Researcher: The target is a DUF6957 family protein from Cellvibrio sp.: MIAPMDALQGVADALYRKGTPCDFGIDDSCLPAMIELAFARYPNKAVRAVKDWAWWDLAISNESRPQYAAAGVQPAIVFSTYLIWDSREQWSEGWNVKTTVLVSFEENCMFITRNTVYILVGHGYRKTVDPQIVASLYFLR

The starting antibody Fv, numbered sequentially along each chain, is: VH: QVQLQESGPGLVKPSETLSLTCAVSGYSIIFYYLWGWIRQPPGKGLEWIGSIFLLEVKYYNPSLKSRVTISVDTSKNQFSLKLSSVTAADTAVYYCAGDHQGRGTFDNWGQGTLVTVSS VL: QSVLTQPPSVSAAPGQKVTISCSGSSSNIGRRGVSWYQQLPGTAPKLLIYDNRKRPSGIPDRFSGSKSGTSATLGITGLQTGDEADYYCGTVDDKFVIVFGGGTKLEIK

Co-folded model of the target and the binder:
């Protein structure tokens, strides 16, 4: 187990270290059209638009990589500090969002999970995060 | 609906290894944050054995840690428990459980399976 | 024995209310969300309360939870004979160990 101070520092680094700028994401002006496209392509998924997002590549072990591939997913999640809009009206504007693992990425802005299309609005960052740090974030209150 | 079912031998001899599998149906195990094993000796309370987070990070009860292994097989949508060097004190109902939100809160449980350790 | 302390039993009449306490420490309940589980006789535990006071879908609002300092409380109002069960609190400690209380048997008399 990671010591409590190391876990707190790792969580702080994951949340506040910028990472590498992404060259994807869409302008706000494109959001209405992209929402329509997401509904047309994925009528059975929720659609959520987020800004101030970071793409977290999970530093999983070589043992775990085949398990992800066999499940048809990639070891990545998005963390966002600002939900813009939620098609199911279950989440409020301005809430933090943590996605589940990536199924597919489309249109340079659609981070698609099992049940949800997350439309990445504006500029974001990409970083590699240790899964133990992700676990620490989920257990911190 | 997500359903969990434990399976494995109901009787294990002392000093041998207890081995159980949890079969998950209705949902892929990759999409829960945490999967875990909990046991309950007859007439007693719940004891957490261990968990796996994002199919990667393993956590074990310190009192059992040296004897516990948790493993995953996504191709079968299953996860498993091995507890080595068992004694009569390991006789219990064994539950598998899932934690959809990743906060250490088990929102889905198997039916439980009794494992008796006896000669 | 148990890291989290619960009374061994409580009893109340049908229609009344009861509270079940769960006492922990600053390293667990003081910093982490508390969950509550119901275990009907011969069945697996079922989640009643998570994150101190939230109810999963399908749990009626006569079940409520609260936390103050290092203690948590499950409240049950409008008691029914079907509420007769064992009740466990649970949480995660600062070493990410999942811990349960010893359980409280609720008798409806």
């Amino acid at each position: 187990m990671i010591a409590p101070m190391d876990a707190l520092q790792g969580v702080a680094d994951a949340l506040y270290r910028k990472g590498t700028p992404c060259d994807f994401g869409i302008d706000d002006s494109c959001l209405p059209a992209m929402i329509e496209l997401a509904f047309a392509r994925y009528p059975n998924k929720a659609v959520r638009a987020v800004k101030d997002w970071a793409w977290w590549d999970l530093a999983i072990s070589n043992e775990s990589r085949p398990q992800y591939a066999a499940a048809g997913v990639q070891p990545a999640i998005v963390f966002s500090t600002y939900l813009i809009w939620d098609s199911r009206e279950q989440w409020s504007e301005g809430w933090n969002v943590k996605t589940t693992v990536l199924v597919s990425f489309e249109e340079n802005c659609m981070f698609i999970t099992r049940n949800t299309v997350y439309i990445l609005v504006g500029h974001g960052y990409r970083k590699t995060v240790d899964p133990q740090i992700v676990a620490s974030l989920y257990f911190l209150r | 609906q997500v359903q969990l079912q434990e399976s494995g031998p109901g009787l294990v001899k002392p000093s041998e290894t207890l081995s159980l599998t949890c079969a998950v149906s209705g949902y892929s195990i990759i999409f829960y944050y945490l999967w875990g094993w909990i046991r309950q000796p007859p007439g007693k309370g719940l004891e957490w054995i261990g968990s796996i987070f994002l199919l990667e990070v393993k956590y074990y009860n310190p009192s059992l840690k040296s004897r516990v292994t948790i493993s995953v097989d996504t191709s079968k949508n299953q996860f498993s428990l091995k507890l080595s060097s068992v004694t009569a004190a390991d006789t219990a109902v064994y539950y598998c459980a899932g934690d959809h939100q990743g906060r250490g809160t088990f929102d889905n449980w198997g039916q439980g399976t009794l494992v008796t350790v006896s000669s | 024995q148990s890291v989290l302390t619960q009374p061994p039993s409580v009893s109340a009449a049908p229609g009344q209310k009861v509270t079940i306490s769960c006492s922990g420490s600053s390293s667990n309940i003081g910093r982490r969300g508390v969950s509550w589980y119901q275990q009907l006789p011969g069945t697996a535990p079922k989640l009643l309360i998570y994150d101190n006071r939230k109810r999963p879908s399908g749990i009626p609002d006569r079940f409520s939870g609260s936390k103050s300092g290092t203690s948590a409380t499950l409240g049950i109002t409008g008691l029914q004979t079907g509420d007769e069960a064992d009740y466990y609190c649970g949480t995660v400690d600062d070493k990410f160990v999942i811990v349960f209380g010893g359980g409280t048997k609720l008798e409806i008399k």

Modeller: All structures and binding effects here are predicted, not measured.

Researcher: Take H:Y60->H in CDR-H2, with H: and L: marking the antibody's chains and target residues unprefixed. The tyrosine has no steady target contact. Would this mutant beat the starting design?

Modeller: Probably not; they are predicted to be about even. Histidine makes no steady contact either, so the start remains the running best.

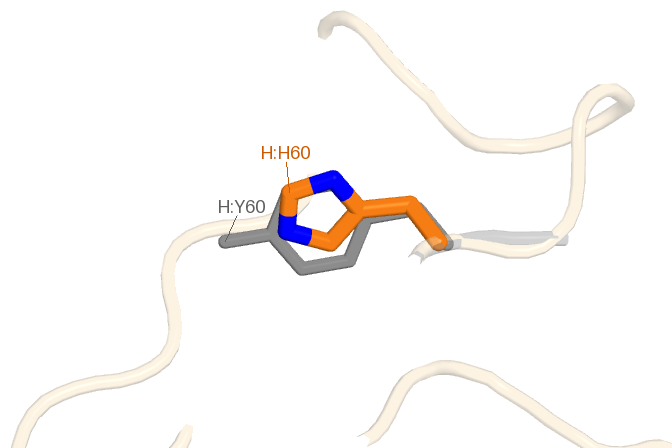
H:Y60->H, with no target residue near enough to draw; close-ups show old side chains gray, new ones orange and target residues blue. Throughout, dashed lines are the polar contacts of just the one model drawn; the text goes by what most predictions agree on, which may be fewer bonds.

Researcher: Next come H:I30->L, L:G33->D and L:K95->L. H:I30 rests against Y68, A71 and V73, L:G33 grazes R141, and L:K95 has no regular partner. Weaker or stronger?

Modeller: Much weaker, the prediction says. L:D33 meets R141 and L:L95 reaches P4, but H:L30 loses Y68, and hydrogen bonds from H:T74 to Q67 break. Loosening against that helix may outweigh the gains.

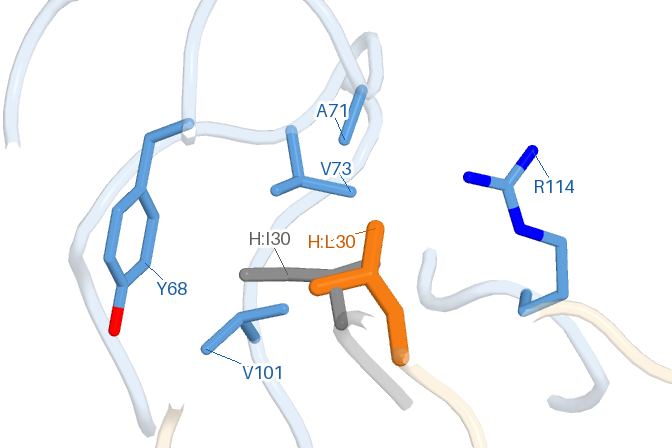
H:I30->L beside Y68, A71 and V73.

Researcher: H:F31 in CDR-H1 covers V73, V101, V103 and R114. In CDR-H2, H:F53 covers V134, A135 and Y138, and H:V57 meets P131 and Q132. Do H:F31->M, H:F53->H and H:V57->I weaken binding?

Modeller: Yes, predicted binding drops sharply. The mutant has no reliable placement on the target, so contacts cannot explain why.

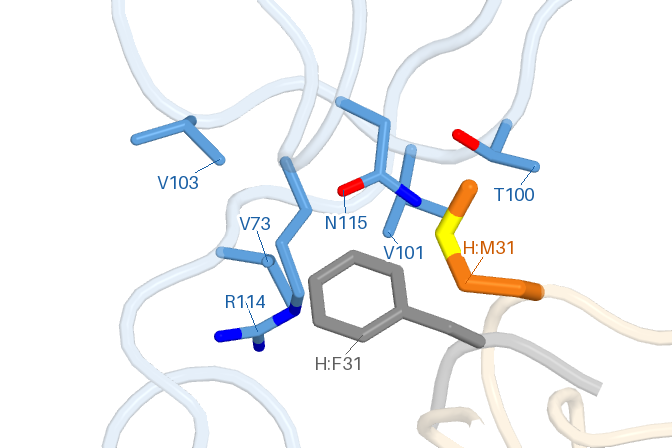
H:F31->M near V73, V101, V103 and R114.

Researcher: H:L34 touches F139, H:Y59 touches A135, and L:F96 lies against S136 and F139. Are H:L34->I, H:Y59->K and L:F96->Y likely to strengthen binding?

Modeller: No, they are expected to weaken it. H:I34 shifts to Y138, H:K59 hydrogen-bonds to Q132, and L:Y96 adds a bond to S136. Exposed hydrogen bonds compete with water and may not repay the lost nonpolar packing.

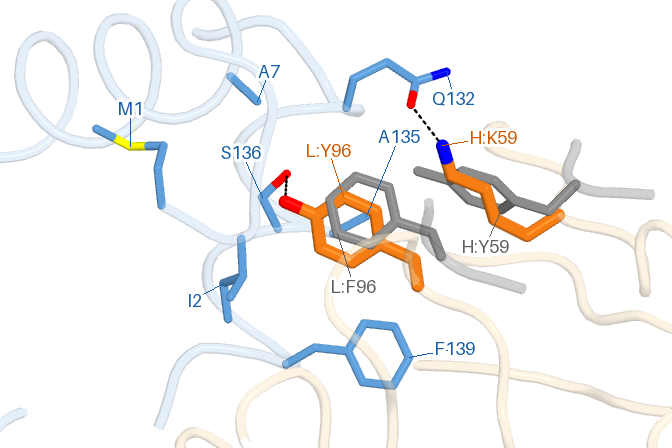
L:F96->Y and H:Y59->K near Q132, A135, S136 and F139.

Researcher: Would H:H100->I and H:G104->S in CDR-H3, with L:K95->S, hurt? Only the glycine has even a faint contact, with F139.

Modeller: No, they are predicted to help, and all three enter the running best. H:S104 sits against Y138 and hydrogen-bonds to its backbone, while the other two still lack steady contacts. H:D99 replaces H:Y33 in bonding to Y138, and H:R103 is no longer near the like-charged R141. Either change could contribute, but no edit is isolated.

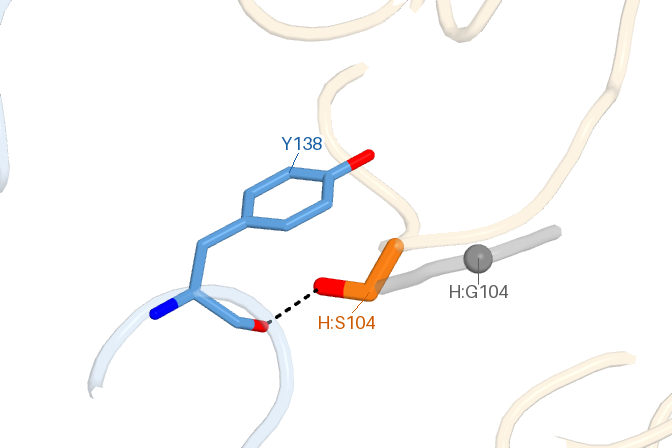
H:G104->S beside Y138, with the old binder overlaid on the new pose.

Researcher: Are H:F53->M, H:L54->R and H:S104->N bad news? H:F53 and H:S104 sit as described, while H:L54 contacts L58 and V134 and bonds to Y68 through its backbone.

Modeller: Yes, the predicted loss is large. H:N104 keeps the serine's contacts, but H:M53 loses V134 and H:R54 retains only the backbone bond. This hydrophobic patch probably suits a charged side chain poorly.

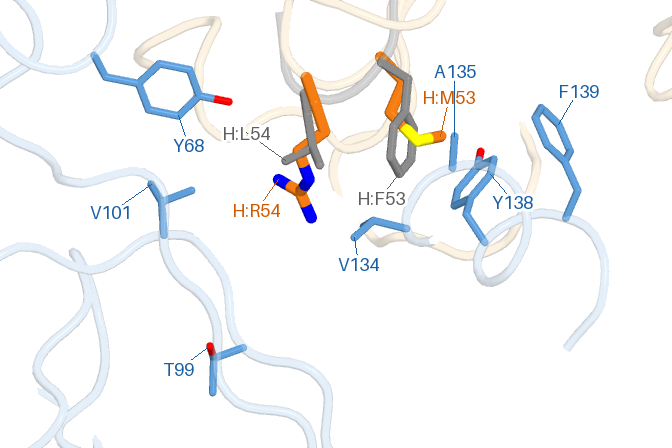
H:L54->R and H:F53->M near Y68, V134, A135 and Y138.

Researcher: H:G102 in CDR-H3 has no lasting contact. If H:G102->N were built, would it beat the running best?

Modeller: Most likely, by the prediction, so it is carried forward. Asparagine hydrogen-bonds to the backbone of K98, and H:Y33 regains a contact with T100. Anchoring the loop with a polar side chain seems to outweigh losing framework backbone bonds to Q67.

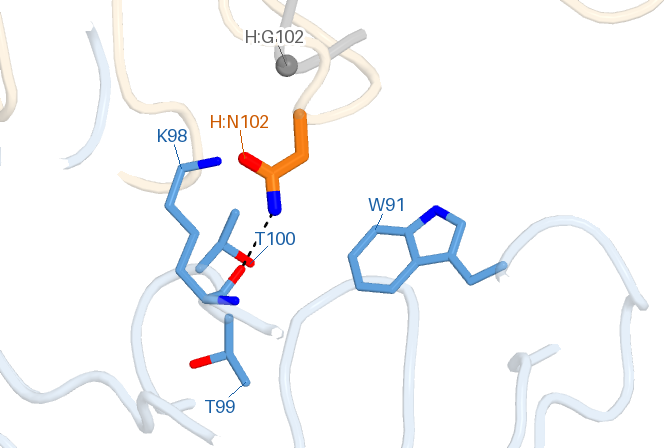
H:G102->N beside W91, K98, T99 and T100.

Researcher: H:F53 and H:L54 share V134, and L:F96 still meets S136 and F139. Do H:F53->I, H:L54->Y and L:F96->L give a weaker or stronger partner?

Modeller: A far weaker one, as modelled. H:I53 trades V134 and Y138 for F139, H:Y54 gains V101 but loses L58, and L:L96 trades F139 for A135. The side chains remain largely nonpolar, so shape probably matters too.

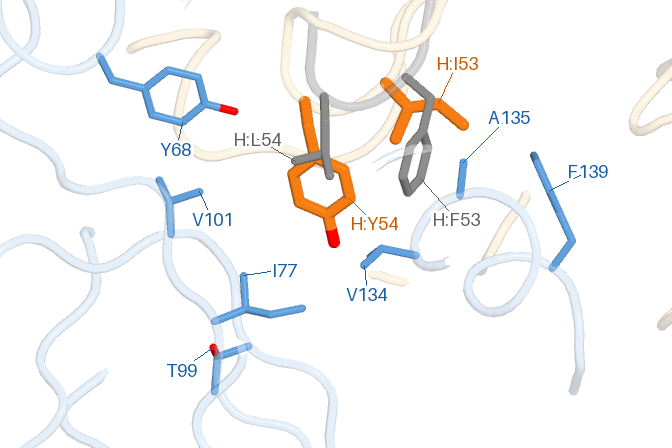
H:L54->Y and H:F53->I near V101, V134, A135 and F139.

Researcher: H:Y33 lies against T99, T100 and Y138, bonding to the T99 backbone. H:T105 only brushes Y138, as L:G33 does R141. Do H:Y33->H, H:T105->R and L:G33->E weaken binding?

Modeller: Yes, the computed binding is weaker. The binder shifts, H:H33 and L:E33 find no steady partner, H:R105 stays marginal, and H:N102 loses its K98 bond. Histidine may be too short to replace tyrosine here.

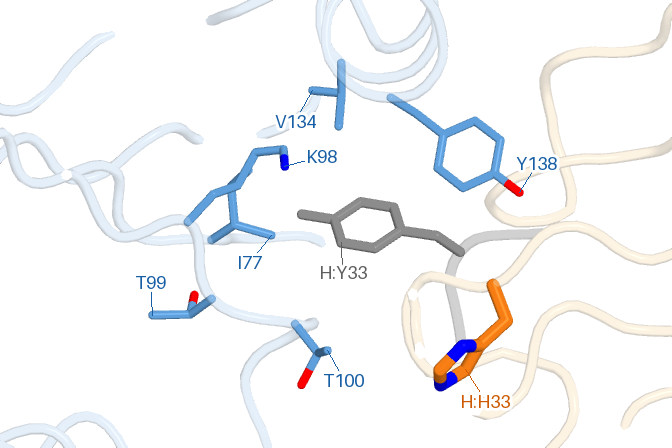
H:Y33->H near T99, T100 and Y138.

Researcher: H:F31 now touches V73 and R114, and H:T105 still skims Y138. Are H:F31->S and H:T105->A likely to strengthen binding?

Modeller: No, the prediction is weaker. Alanine changes little locally, but H:S31 keeps only R114, and the H:N102 bond to K98 goes. Serine is probably too small and polar to cover V73.

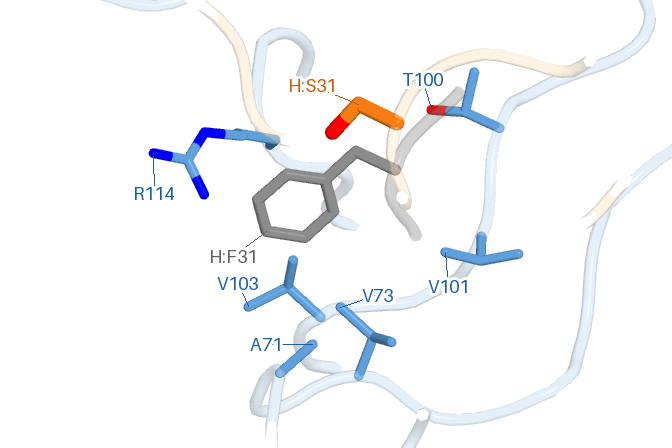
H:F31->S near V73, V101 and R114.

Researcher: H:L34 spans Y138 and F139, and H:L54 spans L58 and V134. Would H:L34->I and H:L54->V hurt?

Modeller: Yes, they are predicted to. H:I34 loses F139, and H:V54 loses both partners, making just a backbone bond to Y68. Side chains that branch nearer the backbone may lack leucine's reach.

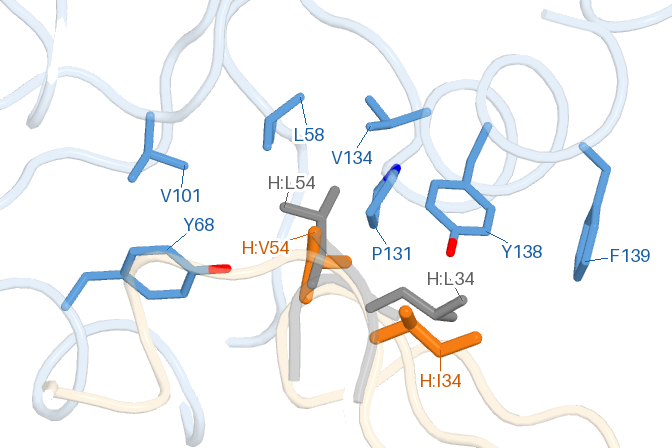
H:L54->V and H:L34->I near L58, V134, Y138 and F139.

Researcher: H:F53 covers V134, A135 and Y138, and H:D99 in CDR-H3 touches and hydrogen-bonds to Y138. Are H:F53->L and H:D99->S bad news?

Modeller: Yes, expected binding falls steeply. H:L53 misses V134, and H:S99 hardly reaches Y138. Both are smaller, which plausibly loosens the hold on this helix.

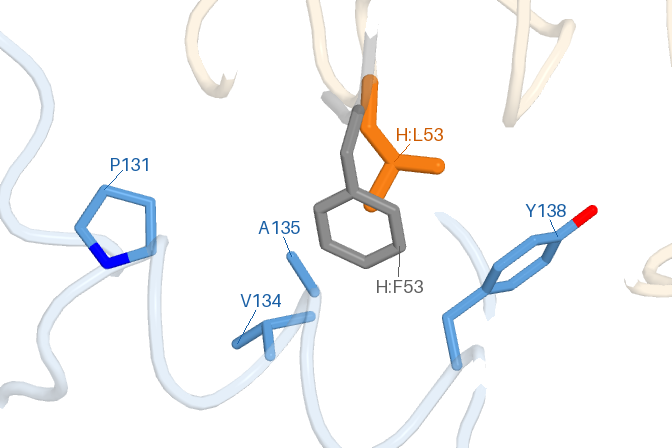
H:F53->L near V134, A135 and Y138.

Researcher: H:L34 and H:F53 both contact Y138, with the leucine also on F139. Would a mutant with H:L34->F and H:F53->P beat the running best?

Modeller: Probably not; it falls short in the prediction. H:F34 keeps only F139 and H:P53 only A135. With both off Y138, a ring at H:34 apparently cannot make up for the one removed at H:53.

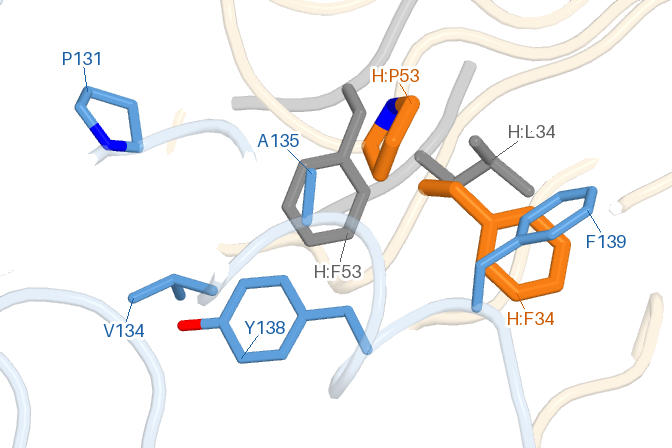
H:F53->P and H:L34->F near A135, Y138 and F139.

Researcher: In CDR-H1, H:Y27 leans on R114, and H:F31 on V73 and R114. Is the mutant with H:Y27->L and H:F31->L weaker or stronger?

Modeller: Stronger, as predicted, and both edits join the running best. H:L27 scarcely meets R114, but the H:G26 backbone now bonds to it. H:L31 nestles against V73, V101 and V103 and forms a backbone-to-backbone hydrogen bond with V101. Leucine may let the loop settle closer while still covering the valines, though the edits share the credit.

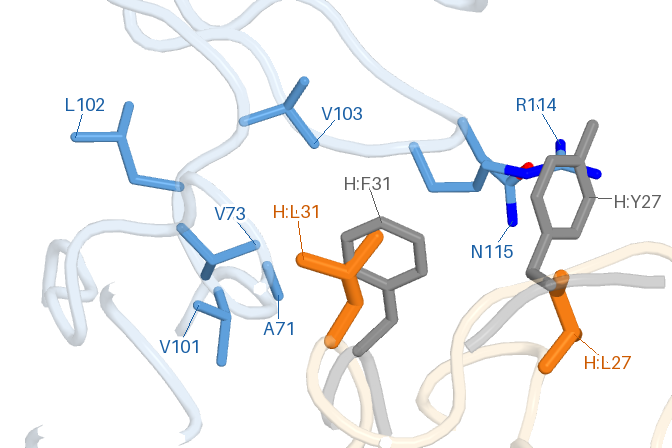
H:F31->L and H:Y27->L near V73, V101, V103 and R114.

Researcher: H:L31 holds those valines, H:Y33 contacts I77, K98, T99, T100 and Y138, and H:N102 bonds to K98 and touches T100. Do H:L31->S, H:Y33->L and H:N102->S weaken binding?

Modeller: Yes, greatly, according to the prediction. H:S31 leaves the valines to bond with R114, and H:L33 keeps only Y138. H:S102 touches W91 and retains just the bond to the K98 backbone. Losing so much CDR-H1 packing is the likely cause.

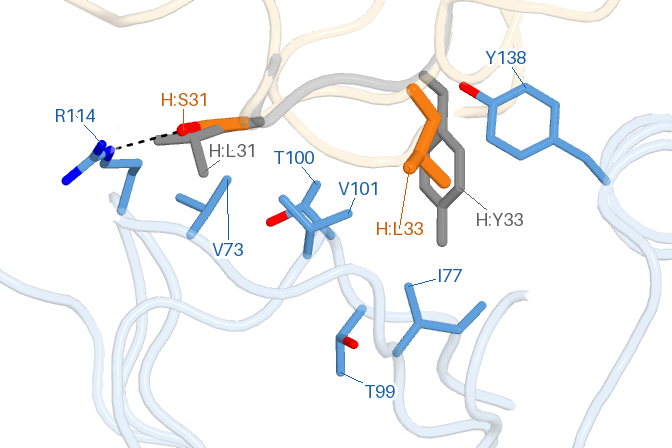
H:Y33->L and H:L31->S near V73, T99, V101, R114 and Y138.

Researcher: Which design is best overall?

Modeller: The one carrying H:Y27->L, H:F31->L, H:H100->I, H:G102->N, H:G104->S and L:K95->S. It is predicted to bind far better than the start, with a confidently modelled interface: VH: QVQLQESGPGLVKPSETLSLTCAVSGLSIILYYLWGWIRQPPGKGLEWIGSIFLLEVKYYNPSLKSRVTISVDTSKNQFSLKLSSVTAADTAVYYCAGDIQNRSTFDNWGQGTLVTVSS VL: QSVLTQPPSVSAAPGQKVTISCSGSSSNIGRRGVSWYQQLPGTAPKLLIYDNRKRPSGIPDRFSGSKSGTSATLGITGLQTGDEADYYCGTVDDSFVIVFGGGTKLEIK

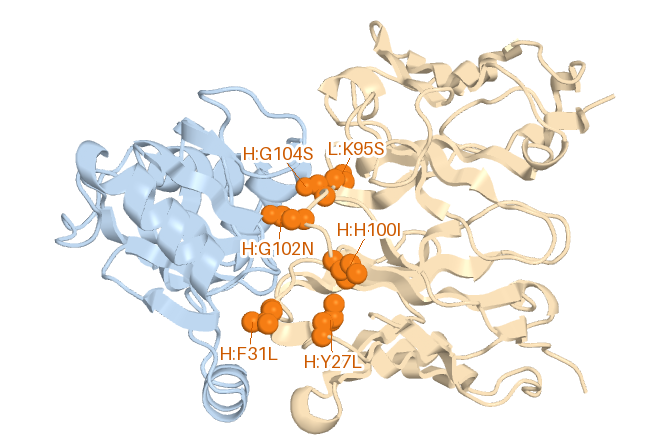
The final complex, with the target pale blue, the binder pale orange and side chains that differ from the start as orange spheres.

Researcher: What does this target want from a binder?

Modeller: The predictions favor close nonpolar packing on the helix from P131 to L140: phenylalanine at H:53 and L:96, and leucine at H:34 and H:54. They also favor leucine at H:31 against the valines, isoleucine at H:30 against Y68, and tyrosine at H:33 reaching the T99 backbone.

Short polar side chains suit CDR-H3, with H:D99 and H:S104 bonding to Y138 and H:N102 to K98. H:E56 bonding to S61 and S64, and the L:D51 salt bridge to R141, complete the rim, though neither position is varied.

The predictions argue against replacing H:F53, H:Y33, H:L34 or H:L54, putting serine at H:31, or trading packing for exposed hydrogen bonds. Most of these lessons come from combined edits, so the evidence for any single position, apart from H:102, is indirect.